The target was an HNH nuclease domain-containing protein from Streptomyces.

Target sequence: MPMGNAVSGVKKRRRRRPAGWLSRREYAVKRRCEEWGVPYETVSRAKVFNRDGWICQLCGQPIDRVIRFPKPLSKSLDHIVPLSHGPGTPGHVLSNCQAAHLGCNSSKGNRV

Starting nanobody, numbered sequentially along the chain: EVQLVESGGGLVQAGGSLRLSCVASGISSISGSMAWYRQPPGNERDWVATIRPGGTIYADSVKGRFTVSRDNAKNTLYLQMNSLEPEDTATYYCWDQFRNIWGQGTLVTVSS

Backbone model:
Amino acid sequence: MPMGNAVSGVKKRRRRRPAGWLSRREYAVKRRCEEWGVPYETVSRAKVFNRDGWICQLCGQPIDRVIRFPKPLSKSLDHIVPLSHGPGTPGHVLSNCQAAHLGCNSSKGNRV
Amino acid sequence: EVQLVESGGGLVQAGGSLRLSCVASGISSISGSMAWYRQPPGNERDWVATIRPGGTIYADSVKGRFTVSRDNAKNTLYLQMNSLEPEDTATYYCWDQFRNIWGQGTLVTVSS
Repeated sequence: MPMGNAVSGVKKRRRRRPAGWLSRREYAVKRRCEEWGVPYETVSRAKVFNRDGWICQLCGQPIDRVIRFPKPLSKSLDHIVPLSHGPGTPGHVLSNCQAAHLGCNSSKGNRV
Repeated sequence: EVQLVESGGGLVQAGGSLRLSCVASGISSISGSMAWYRQPPGNERDWVATIRPGGTIYADSVKGRFTVSRDNAKNTLYLQMNSLEPEDTATYYCWDQFRNIWGQGTLVTVSS
């Protein structure tokens, strides 16, 4: 008797993400934090960019919001202390995140 | 060519103070993100502090005792270290995060 459950007019495609869902980006960062043995918390990218006034913290120049990935001047979330610098680093937390140009972030390097 | 040269290291008694300098040459400005790291004898290099356009952050172990500043006219980064402890003994390095350039280091020894 599984038939006859017709709910006409219902939008059947609406799927809300489960509570605690992580985006692909956040999931990848969480795995990196586990790899390096450093703390992880969910960080709001909007809070980081707004706090930093949309200024690239690496070069000191503005980030134009309309420039899109993968252009070098597009926005990027950077770790002030790179995760790869080991267990003594602050990890992926709001206070260790900063606004940066993608190109500046990519050329920064994580070598010690 | 861009170079960073630290100076001001030496032997100091516990409870004492020391000011380190990091002079940048070969560039017109150090207005971006700059950091201090330290490497205790026989140990990994540890993050100490980062100064950036959006503000300064410190490792928990040095908060309230160390202060980072810079003089852009002199292209010099400073680390004021107060209330020094034997555990602060290390070679101190400055890092230009934007250019990914490290200094050669200056040794600080804190005796009890």

All structures and outcomes here were computed, so every comparison reflects a prediction rather than a measured affinity.

Round 1 made W95F in the binder's CDR3, where Trp95 lay against target Pro82 and His85. In the W95F variant, the binder's predicted hold on the target was weaker. Phe95 lost both contacts and only grazed target Arg111, suggesting that the smaller ring could not span the surface covered by the indole. The starting design remained the baseline.

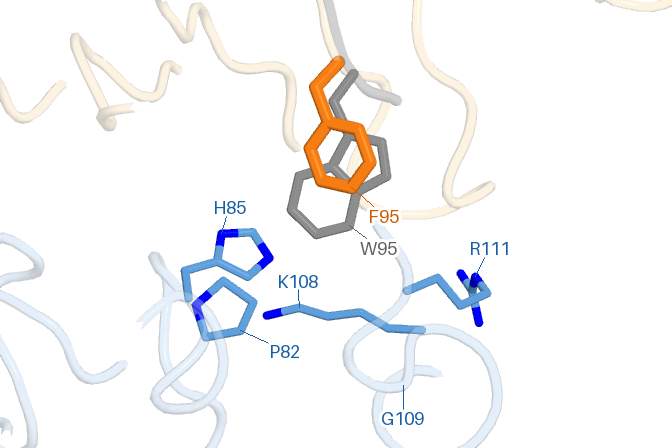
W95F near target Pro82, His85 and Arg111, with the old side chain gray, the new one orange and target residues blue. Each close-up shows one of several predicted models, with close polar atoms joined by dashes; the discussion ignores those that don't recur across predictions.

Round 2 tried Q97I, replacing a CDR3 glutamine that hydrogen-bonded to the backbone of target Ile80. With Q97I, computed binding came out far weaker than for the baseline. No reliable pose emerged, but an isoleucine side chain cannot make that bond and may have left a backbone group without a partner.

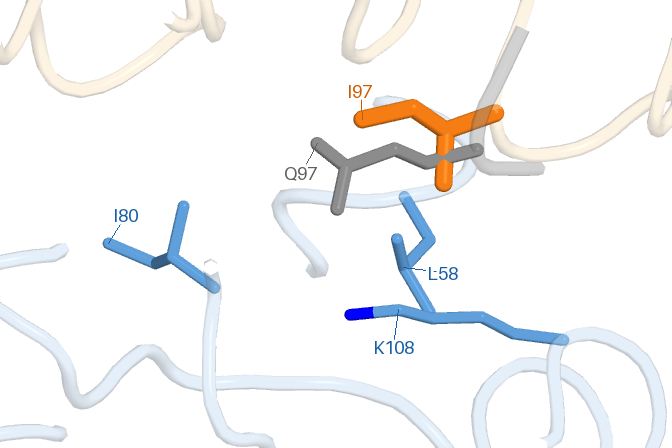
Q97I with target Leu58, Ile80 and Lys108.

Round 3 introduced G54E in CDR2, where the backbone of Gly54 hydrogen-bonded to target Gln57. After G54E, the binder was predicted to hold on far more loosely than the baseline. Its placement was uncertain; the loop may need glycine's conformational freedom, or the new carboxylate may have been repelled by target Asp52.

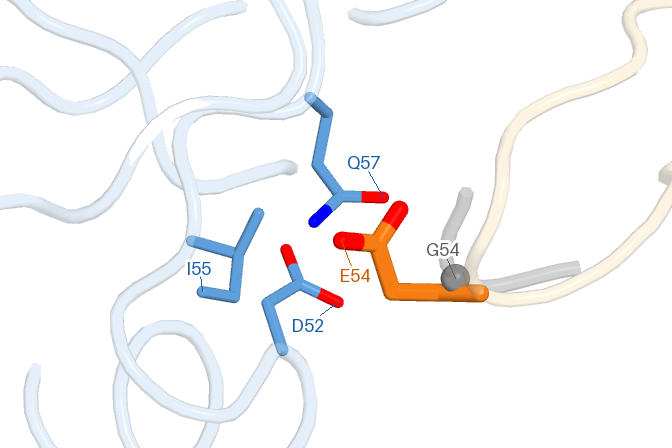
G54E laid onto the earlier pose, with target Asp52, Ile55 and Gln57.

Round 4 combined S31G+R52K+I57T. Binder Ser31 brushed target Cys59, and binder Ile57 rested on target Ile80. Binder Arg52, though close to target Arg51, formed a salt bridge with the target's Asp52, hydrogen-bonded to its Gln57 and packed against its Ile80 and Gln98. The variant was expected to bind far less tightly than the baseline. It had no dependable pose. Lysine may have failed to reproduce arginine's network, but the three effects could not be separated.

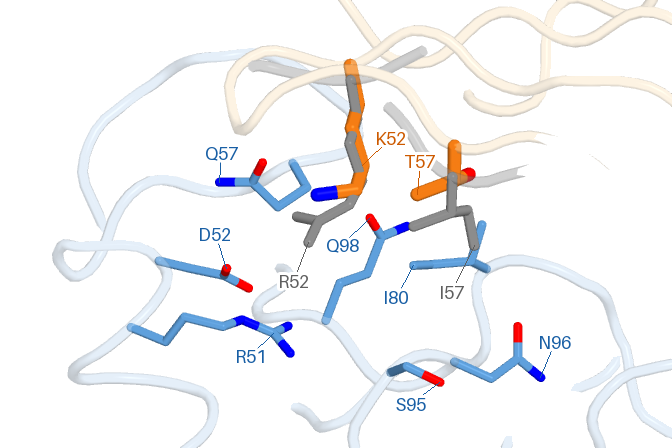
R52K+I57T with target Arg51, Asp52, Gln57, Ile80 and Gln98.

Round 5 made S33Y+G54Y+W95D. Binder Ser33, in CDR1, and Gly54 both bonded through their backbones to target Gln57. The serine also touched target Leu58, while binder Trp95 covered target Pro82 and His85. Predicted affinity sank far below the baseline. The complex could not be modelled with confidence, and either crowding by the tyrosines or loss of the indole could have contributed.

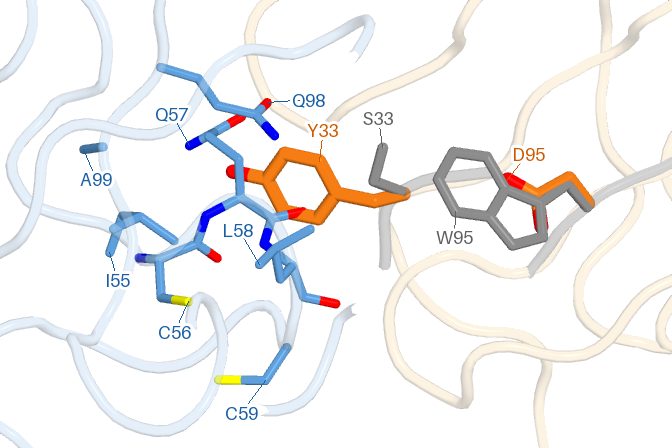
S33Y+W95D laid onto the earlier pose, with target Gln57, Leu58 and Gln98.

Round 6 tested P53E, at a CDR2 proline that leaned on target Gln57. With P53E in place, the binder was predicted to underperform the baseline by a wide margin. There was no trustworthy pose to inspect, but proline plausibly shapes the loop that presents binder Arg52 and Gly54.

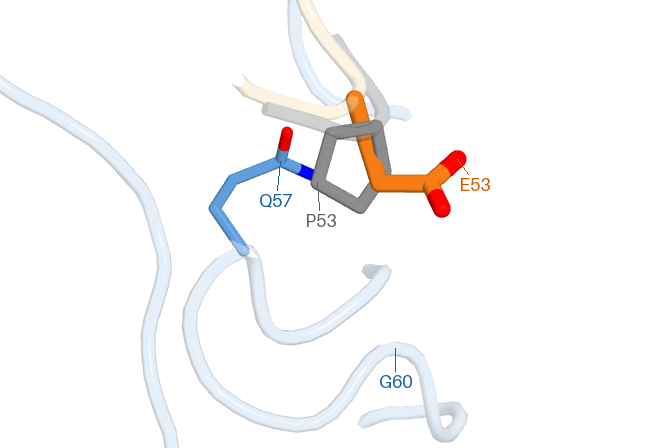
P53E with target Gln57 and Gly60.

Round 7 brought S33T+I57L+F98Y. Binder Ser33 contacted target Gln57 and Leu58, binder Ile57 met target Ile80, and Phe98 in CDR3 sat on target Leu58, Cys59 and Cys104. In this variant, the modelled hold on the target was stronger, and it became the baseline. Thr33 kept the backbone pairing and added hydrogen bonds to the target's Gln57 backbone and Gln98, although the Leu58 contact dropped away. Binder Leu57 and Tyr98 packed as their predecessors had. Elsewhere, binder Arg52 gained a bond to target Gln98, and binder Asn100 eased off target Lys108. The added hydrogen bonds are a plausible explanation, but no mutation was tested alone.

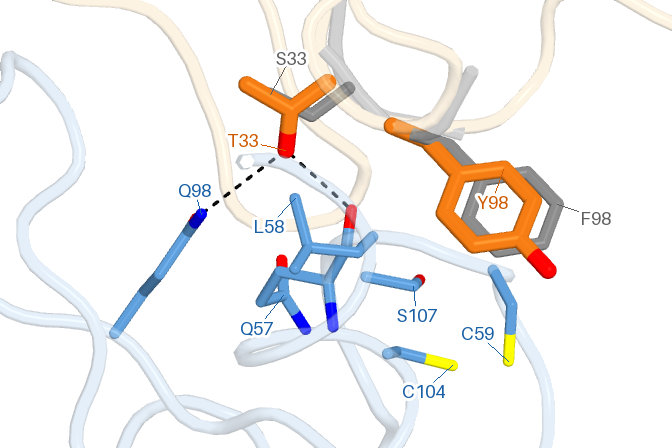
S33T+F98Y with target Gln57, Leu58, Cys59, Gln98 and Cys104.

Round 8 made Y98L, replacing the tyrosine that lay over target Leu58, Cys59 and Cys104. With Y98L, predicted binding came out stronger than for the baseline, and the mutation was carried forward. Leu98 touched the same residues, so the contacts alone did not explain the gain. A compact aliphatic side chain may simply fit this nonpolar patch better.

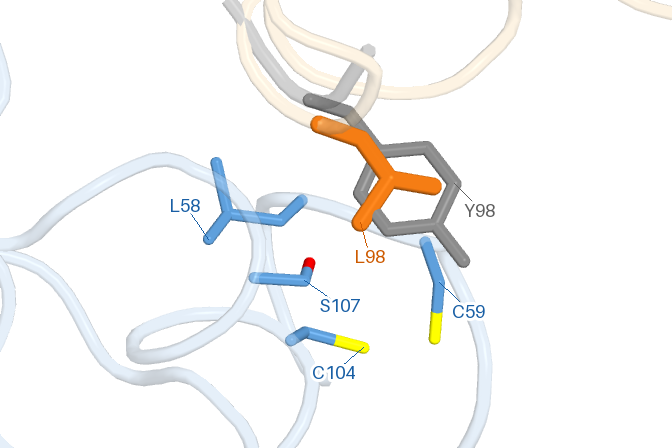
Y98L with target Leu58, Cys59, Cys104 and Ser107.

Round 9 tried T33M+T50R+P53E. Binder Thr33 hydrogen-bonded to target Gln57 and Gln98, while in CDR2 Thr50 touched target Ile80 and Pro53 touched target Gln57. After these mutations, the binder was expected to hold on much more loosely than the baseline. No convincing pose was found. P53E had already been costly alone and may have sufficed here, leaving the effects of the other two unresolved.

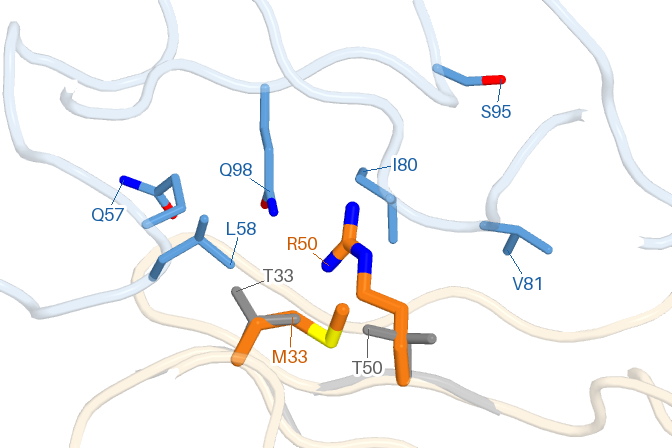
T33M+T50R laid onto the earlier pose, with target Gln57, Ile80 and Gln98.

Round 10 combined R52W+P53V+L98F. Binder Arg52 bridged to target Asp52 and bonded to target Gln57 and Gln98, binder Pro53 rested on that Gln57, and binder Leu98 covered the nonpolar patch. The variant was predicted to bind far less tightly than the baseline. Trp52 still reached target Ile80 and Gln98 but made no salt bridge, Val53 only skimmed target Gln57, and Phe98 had no stable contact. Binder Thr33 lost its hydrogen bonds too, suggesting that the disturbance spread to CDR1.

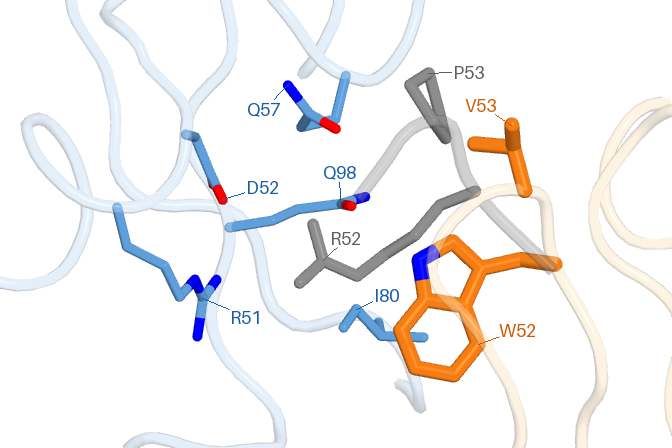
R52W+P53V with target Asp52, Gln57, Ile80 and Gln98.

Round 11 made Q97D. In this baseline, binder Gln97 touched target Leu58 and hydrogen-bonded to the backbone of target His79 and Ile80. The variant's computed affinity fell below the baseline. Asp97 kept the Leu58 contact and formed salt bridges with target Lys108 and Arg111, but gave up the glutamine's backbone bonds and sat near target Asp78. That loss and the charge repulsion probably outweighed the new pairings.

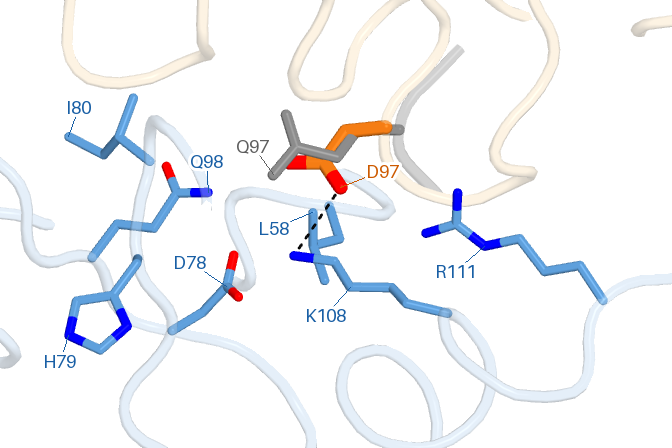
Q97D with target Asp78, His79, Ile80, Lys108 and Arg111.

Round 12 introduced G32F+W95V+N100Y. Gly32 in CDR1 lightly touched target Gln57 and Leu58, while in CDR3 Trp95 met target Pro82 and Asn100 met target Lys108. With these in place, the modelled binder badly underperformed the baseline. Phe32 reached target Cys59 and Gly60, and Tyr100 reached target Arg111, but Val95 found no lasting partner. Binder Thr33 also lost its backbone pairing with target Gln57 and its bond to target Gln98. The new aromatic contacts apparently could not compensate.

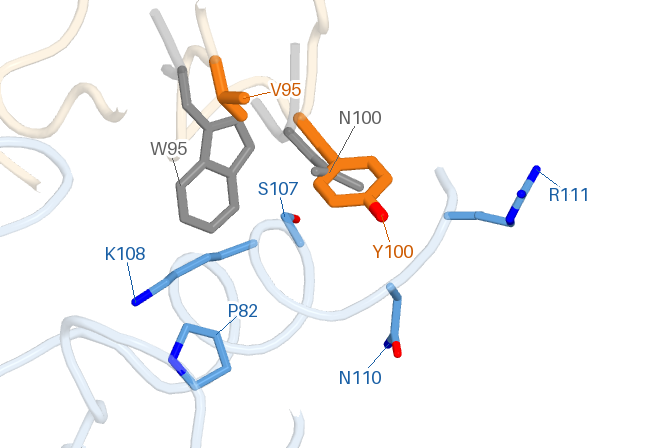
W95V+N100Y with target Pro82, Lys108 and Arg111.

Round 13 tested R52W alone, replacing the binder arginine that engaged target Asp52, Gln57, Ile80 and Gln98. In the R52W variant, the predicted hold was far weaker. The binder could not be placed reliably, probably because a neutral indole supplies neither arginine's charge nor its spread of hydrogen-bond donors. This mutation could therefore explain much of round 10.

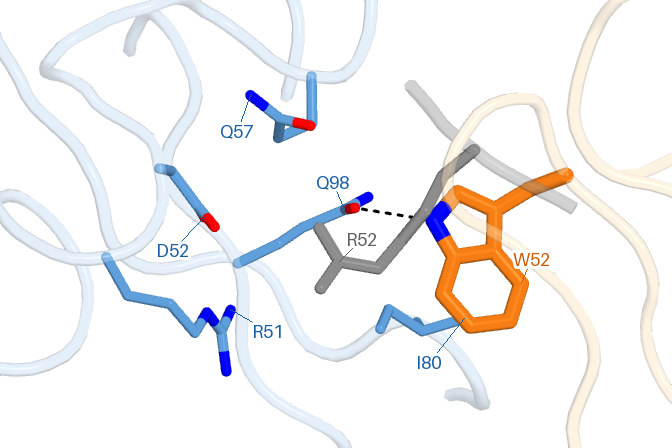
R52W with target Arg51, Asp52, Gln57, Ile80 and Gln98.

Round 14 made Q97K, at the binder glutamine that contacted target Leu58 and the backbone of target His79 and Ile80. With Q97K, computed binding came out stronger, and the variant became the baseline. Lys97 preserved those contacts and added a salt bridge with target Asp78, although binder Leu57 slipped off target Ile80. Alongside the isoleucine and aspartate results, this suggested a site that favors a long hydrogen-bond donor, preferably a positive one.

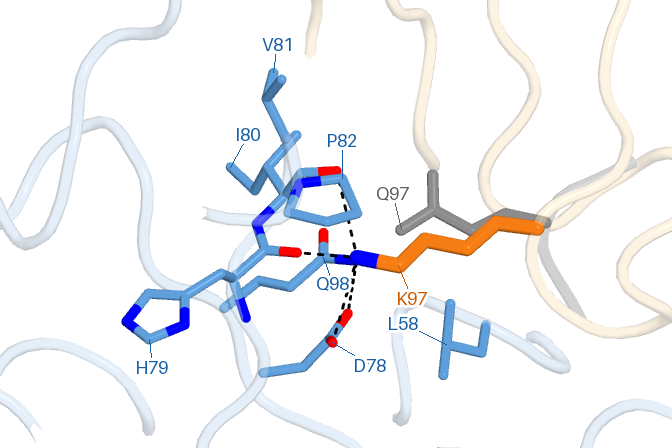
Q97K with target Leu58, Asp78, His79 and Ile80.

Round 15 tried P53K+L98R+R99S. Binder Pro53 lay against target Gln57, binder Leu98 occupied the nonpolar patch, and its neighbour Arg99 grazed target Asn110 and Arg111. After these mutations, the binder was predicted to hold on more loosely than the baseline. Lys53 had no consistent contact, Arg98 left the patch for target Val112, and Ser99 just brushed target Asn110. Binder Thr33 lost its hydrogen bonds. These losses likely outweighed new packing on target Ile80 and Thr89, though no single mutation could be blamed.

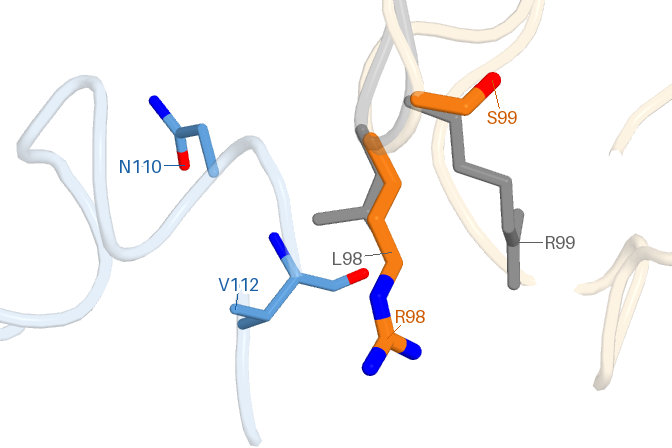
L98R+R99S with target Asn110 and Val112, the old binder laid onto the new pose.

Round 16 combined G32Y+T50N+L98F. Binder Gly32 skimmed target Gln57 and Leu58, binder Thr50 sat on target Ile80, and binder Leu98 covered target Leu58, Cys59 and Cys104. The variant was expected to bind much less tightly than the baseline. Tyr32 spread over target Leu58, Cys59 and Gly60, Asn50 stayed on target Ile80, and Phe98 retained only target Cys104. Despite some added packing elsewhere, binder Thr33 lost its backbone pairing, as in round 12. A ring at binder position 32 may displace that neighbour, although neither round isolated the effect.

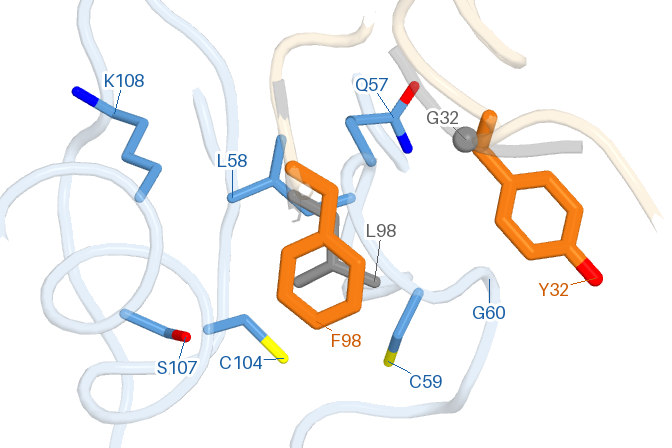
G32Y+L98F with target Gln57, Leu58, Cys59, Gly60 and Cys104.

The best design overall came from round 14 and carried S33T+I57L+Q97K+F98L relative to the start. It was predicted to bind far better than the starting nanobody, with a confidently modelled interface.

Final sequence: EVQLVESGGGLVQAGGSLRLSCVASGISSISGTMAWYRQPPGNERDWVATIRPGGTLYADSVKGRFTVSRDNAKNTLYLQMNSLEPEDTATYYCWDKLRNIWGQGTLVTVSS

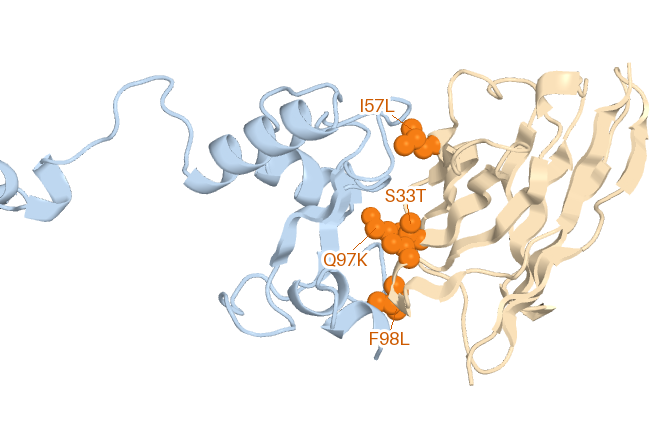
The final complex, with the target pale blue, the binder pale orange and the side chains that differ from the start as orange spheres.

The predictions favor a binder that satisfies the target's polar cluster of Asp52, Gln57 and Gln98. On the binder, that means Arg52 for the salt bridge and hydrogen bonds, Pro53 and Gly54 beside it, and a small polar residue such as Thr33 with its backbone paired to target Gln57. In CDR3 they favor Lys97 against target Asp78 and the adjoining backbone, Leu98 on target Leu58, Cys59 and Cys104, and the full indole of Trp95 over target Pro82 and His85. Framework Tyr37, on target His85, and Trp47, on target Val81 and Pro90, also lined the interface but were never varied.

The predictions argue against glutamate at binder positions 53 and 54, tryptophan at 52, a smaller ring at 95, and isoleucine or aspartate at 97. Bulky residues at binder positions 32 and 33 and arginine at 98 also look unfavorable, though they were seen only in combinations. Wherever new contacts came at the expense of the backbone pairing with target Gln57, predicted binding fell.